# Antibody Fv variants against a TF-B3 domain-containing protein

The target is a TF-B3 domain-containing protein from Cucurbitaceae.

Target sequence (residues named without a prefix): MAVIQNIIGECSPPFVKQLMKTDVTESQGRLALHKEFVTRNLIPMFNRGENLKNGISVTVYDSEGREYDMIFKFWTSKLYVLTKSWNKFYKSNNLTRPGEFISVWMFRHVVNRKLCFAIMRGDAEQR

Starting Fv (heavy chain H: and light chain L:, each numbered sequentially): VH: QVQLVQSGAEVKKPGSSVKVSCKASGGSFSSRWMHWVRQAPGQGLEYLGYILAVFGHANYNEKFKGRVTITADKSTSTAYMELSSLRSEDTAVYYCARGRVEFNDNALAYWGQGTMVTVSS VL: DVVMTQSPLSLPVTLGQPASISCRSSQSVKTIDGIDALYWFQQRPGQSPRRLIYKASNLDSGVPDRFSGSGSGTDFTLKISRVEAEDVGVYYCMQDLKFPYTFGQGTKLEIK

Nothing here is measured in a lab: every structure and every outcome is a computational prediction.

## Trial 1: H:Y50T

Next to the starting design, the H:Y50T variant is predicted to bind the target far worse. H:Tyr50, in CDR-H2, only grazes target Cys11, yet with threonine the Fv cannot be placed reliably on the target. So slight a contact does not explain the loss. The aromatic ring may instead support the surrounding binding loops.

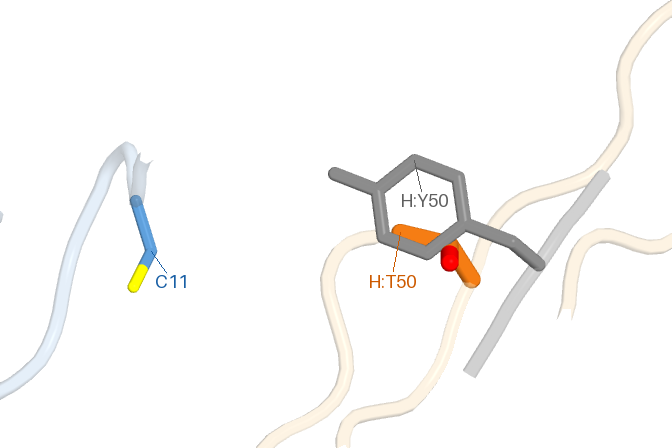
H:Y50T near target Cys11, with the old side chain in gray, the new one in orange and the target in blue. Each close-up shows one of several predicted models, with close polar atoms joined by dashes; a bond that most other predictions lack is treated as absent in the text.

## Trial 2: H:N106Y

H:N106Y renders the Fv a weaker binder in the prediction. In CDR-H3, H:Asn106 rests against target Pro13 and hydrogen-bonds to the backbone of Pro14. The tyrosine variant has no dependable binding geometry, so its contacts are unknown. A bulky ring plausibly fits poorly where a compact amide approaches the target's main chain.

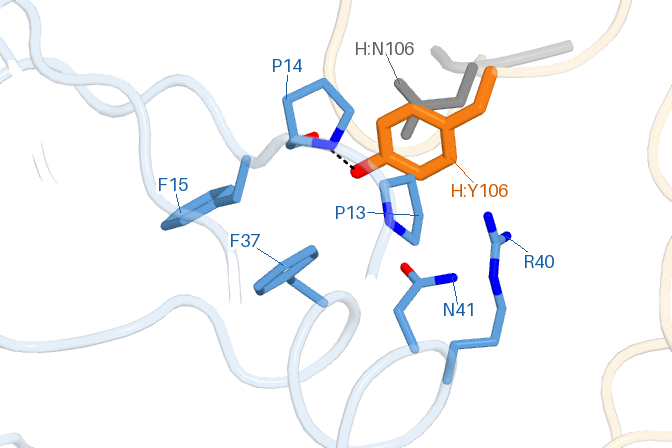
H:N106Y with target Pro13, Pro14, Phe15 and Arg40.

## Trial 3: H:Y50S

The computed verdict on H:Y50S is strongly detrimental. As with threonine, replacing the tyrosine that brushes target Cys11 leaves the placement of the Fv uncertain. Both replacements keep a hydroxyl, which suggests that the ring's bulk or reach is what matters. The starting design remains the current lead.

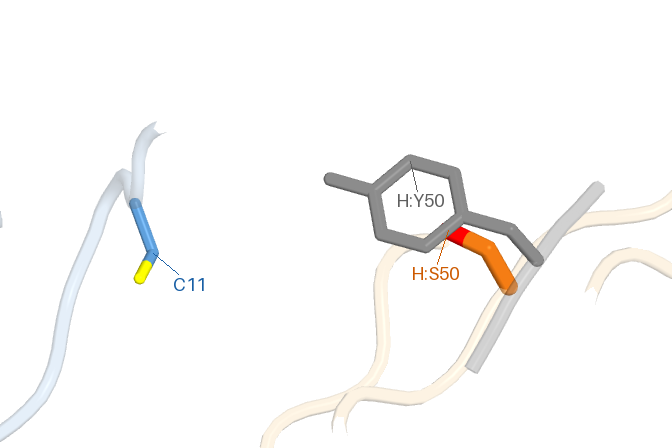
H:Y50S beside target Cys11.

## Trial 4: H:F55E

The outcome of H:F55E is a large loss of predicted binding. H:Phe55, in CDR-H2, nestles among target Met1, Ile4, Ile8, Trp105, Ala118 and Met120, a hydrophobic patch where helix meets strands. Glutamate yields no trustworthy model of the complex. The likely cost is twofold: the ring's packing disappears, and a carboxylate would have to shed water to enter a nonpolar site.

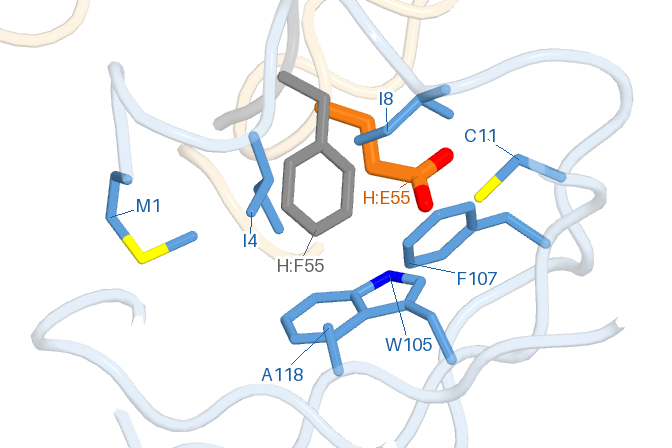
H:F55E laid onto the earlier design's pose, with target Met1, Ile4, Ile8, Trp105 and Ala118.

## Trial 5: H:S31Y

If H:S31Y is introduced, binding is expected to improve. H:Ser31, in CDR-H1, contacts only target Trp105. Tyrosine keeps that contact, extends across Ser103, Met120, Gly122 and Asp123, and hydrogen-bonds to the backbone of Arg121. A ring with a polar tip seems well suited to this partly polar edge of the hydrophobic patch. The variant becomes the current lead.

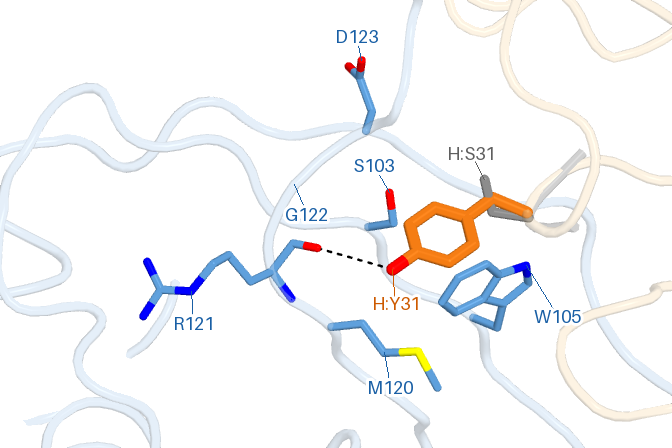
H:S31Y with target Ser103, Trp105 and Met120 through Asp123.

## Trial 6: H:A109Y

Next to the current lead, the H:A109Y variant is modelled as binding better. Neither alanine nor tyrosine at this CDR-H3 position makes a persistent target contact, although H:Ser28 gains a hydrogen bond to target Asp123. The benefit is probably indirect, perhaps through packing within the antibody that adjusts the loops. H:A109Y is carried forward with H:S31Y.

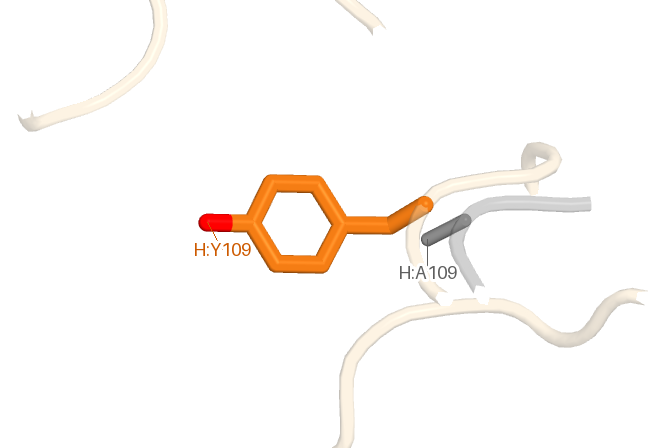
H:A109Y, with no target residue close enough to be drawn.

## Trial 7: H:W33K

H:W33K makes the Fv far less potent in predicted binding. H:Trp33, in CDR-H1, lies against target Ser12 and Pro13, whereas the lysine variant finds no reliable position on the target. Aromatic faces pack well on proline rings, and a flexible, charged chain is probably a poor substitute for the flat indole. Tryptophan stays.

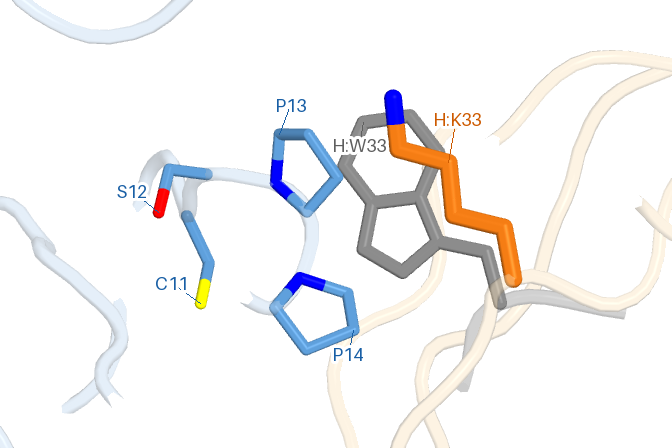
H:W33K laid onto the earlier design's pose, with target Cys11 through Pro14.

## Trial 8: H:F55Y

For H:F55Y, the prediction returns a strongly detrimental verdict. Tyrosine touches the same target residues as phenylalanine does in the current lead: Ile4, Ile8, Trp105, Ala118 and Met120. Elsewhere, H:Ser28 loses its packing and backbone hydrogen bond with target Glu125, and H:Arg32 comes away from target Pro14.

The added hydroxyl may be costly to bury, or may nudge the Fv out of position. Together with the glutamate result, this suggests a patch that tolerates polar groups poorly. Phenylalanine is kept.

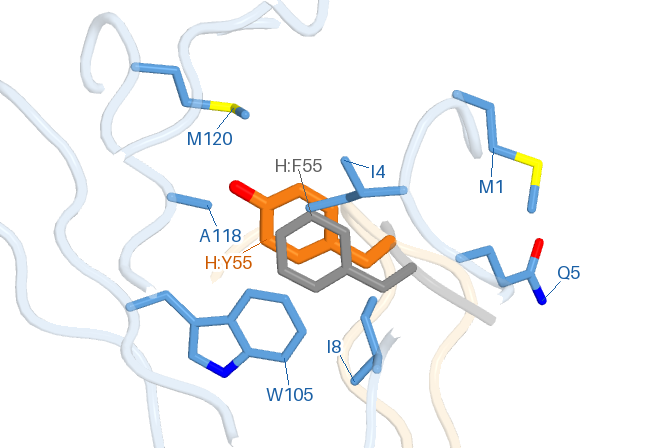
H:F55Y among target Ile4, Ile8, Trp105, Ala118 and Met120.

## Trial 9: H:G27L

The outcome of H:G27L is no real change in computed binding. Glycine and leucine at this CDR-H1 position both merely skim target Glu125, so the added hydrophobic side chain appears to find nothing useful to cover. The current lead keeps glycine.

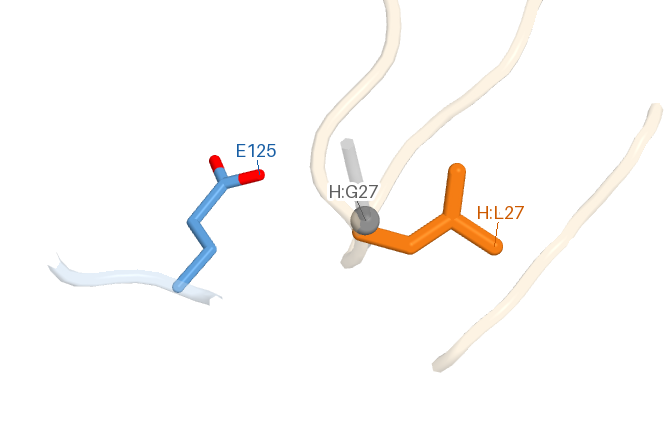
H:G27L near target Glu125.

## Trial 10: H:R32I

With H:R32I introduced, binding is expected to stay about the same. H:Arg32, in CDR-H1, leans on target Pro14, which isoleucine hardly reaches. Neither that packing nor the positive charge seems to contribute much. The mutation is not carried forward.

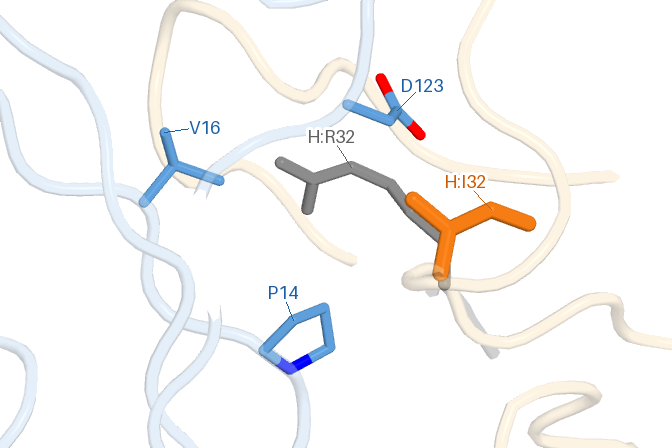
H:R32I with target Pro14, Val16 and Asp123.

## Trial 11: H:N106P

Compared with the current lead, the H:N106P variant is predicted to bind worse. Proline preserves the contact with target Pro13 but cannot donate asparagine's hydrogen bond to the Pro14 backbone. Other contacts shift too: H:Val54 gains target Met1, while H:Ser28 loses Glu125 and H:His57 loses Cys11.

Since tyrosine also does worse here, the small amide looks useful, although proline may additionally distort the loop. Asparagine stays.

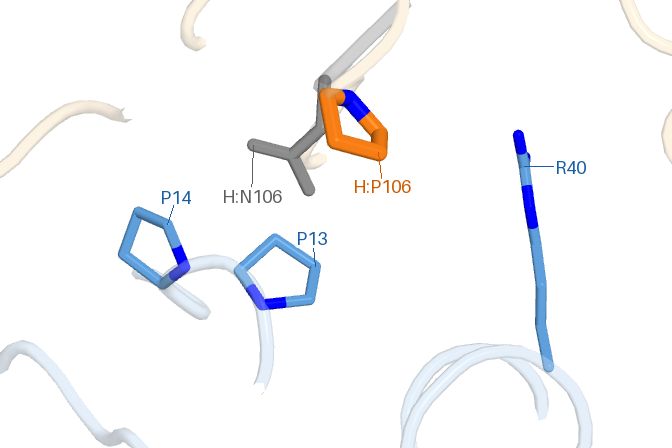
H:N106P with target Pro13, Pro14 and Arg40.

## Trial 12: L:D96K

L:D96K leaves the Fv neither more nor less potent in modelled binding. L:Asp96, in CDR-L3, forms a salt bridge with target Arg40, while lysine has no lasting target contact. The hydrogen bond from L:Tyr39 to Arg40 also goes, as does the packing of H:Arg32 on Pro14.

Meanwhile, H:Phe103 picks up target Val16 and Phe101, and H:Asn106 settles against Pro14. These gains may offset the losses, or the salt bridge may be worth little. The current lead retains aspartate.

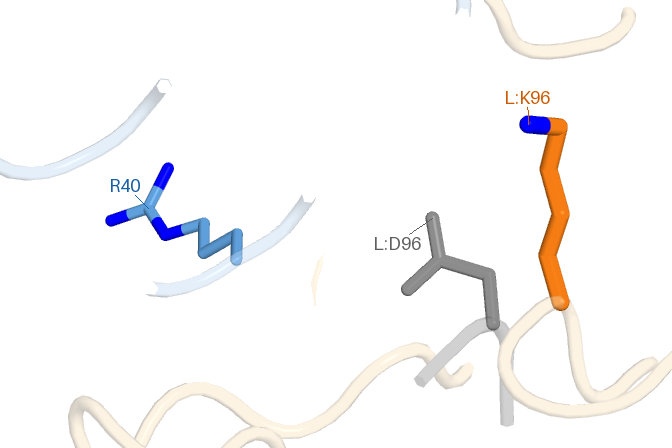
L:D96K near target Arg40.

## Trial 13: H:Y31K

The computed verdict on H:Y31K is inconsequential. In the current lead, H:Tyr31 covers target Ser103, Trp105, Met120, Asp123 and Ala124. Lysine holds on to Trp105 and Met120 and hydrogen-bonds to the Arg121 backbone.

Both residues offer a long nonpolar body with a polar end, which serine lacks. Reach may therefore matter more here than aromaticity. Tyrosine is kept.

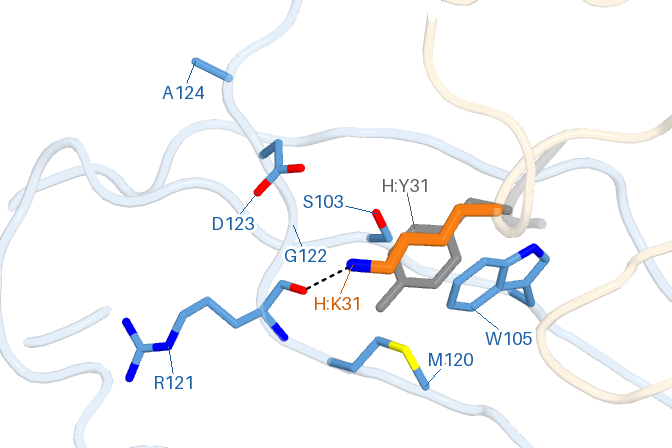
H:Y31K with target Ser103, Trp105 and Met120 through Ala124.

## Trial 14: L:A37Y

The outcome of L:A37Y is a large gain in predicted binding. L:Ala37, in CDR-L1, scarcely reaches target Arg40, whereas tyrosine packs against it. An aromatic ring suits arginine, offering a surface for both its aliphatic stem and its flat, cationic head.

New backbone hydrogen bonds link L:Asp96 to target Arg40 and H:Gly56 to target Gln5. L:Ile32 moves from target Ile43 to Thr39, while L:Thr31 loses its packing on Arg40 and H:Ser28 its packing on Glu125. Some of the gain may thus come from a wider resettling of the Fv. The variant becomes the current lead.

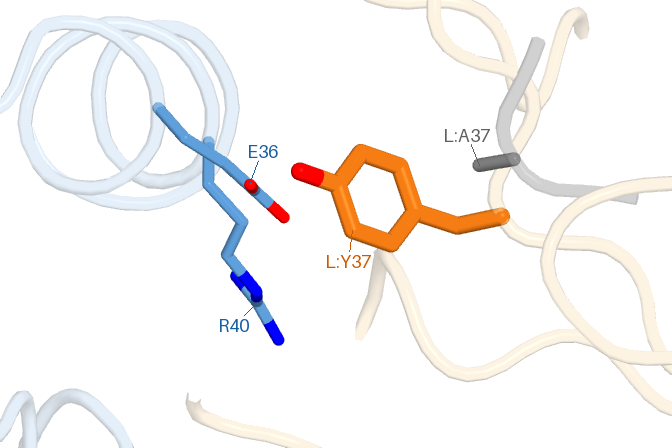
L:A37Y with target Glu36 and Arg40.

## H:S31Y + H:A109Y + L:A37Y

The best design of the series carries H:S31Y + H:A109Y + L:A37Y. It is predicted to bind far better than the start, and its interface is modelled with confidence.

Final Fv: VH: QVQLVQSGAEVKKPGSSVKVSCKASGGSFSYRWMHWVRQAPGQGLEYLGYILAVFGHANYNEKFKGRVTITADKSTSTAYMELSSLRSEDTAVYYCARGRVEFNDNALYYWGQGTMVTVSS VL: DVVMTQSPLSLPVTLGQPASISCRSSQSVKTIDGIDYLYWFQQRPGQSPRRLIYKASNLDSGVPDRFSGSGSGTDFTLKISRVEAEDVGVYYCMQDLKFPYTFGQGTKLEIK

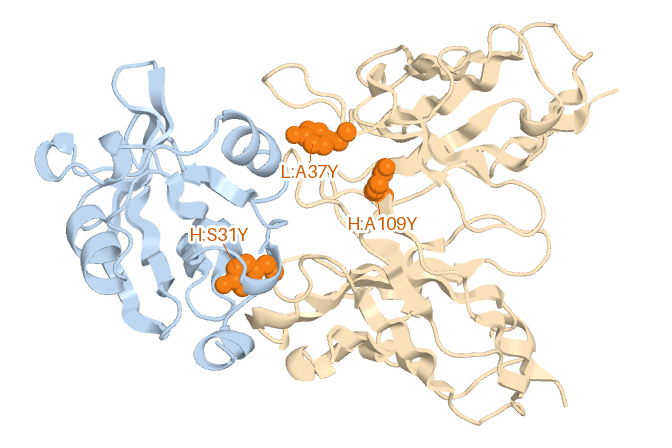
The whole final complex, with the target in pale blue, the Fv in pale orange and the side chains that differ from the start as orange spheres.

## What this target wants from a binder

The predictions favor an interface built on aromatic side chains. H:Phe55 supplies a nonpolar ring for the target patch around Ile4, Ile8, Trp105 and Met120. H:Trp33 covers target Ser12 and Pro13, and L:Tyr37 lies against target Arg40.

Around these, they favor a long side chain with a polar tip at H:31, either tyrosine or lysine, and a compact asparagine at H:106 beside target Pro13. Its hydrogen bond to Pro14 is absent from the final model, so shape may count as much as bonding. Tyrosines at H:50 and H:109 are also preferred despite little or no target contact, possibly as loop supports.

The changes to avoid, by these predictions, are polar groups at H:55, lysine at H:33, small residues at H:50, and tyrosine or proline at H:106. The replacements tried at H:27, H:32 and L:96 make little computed difference, even when a salt bridge is lost.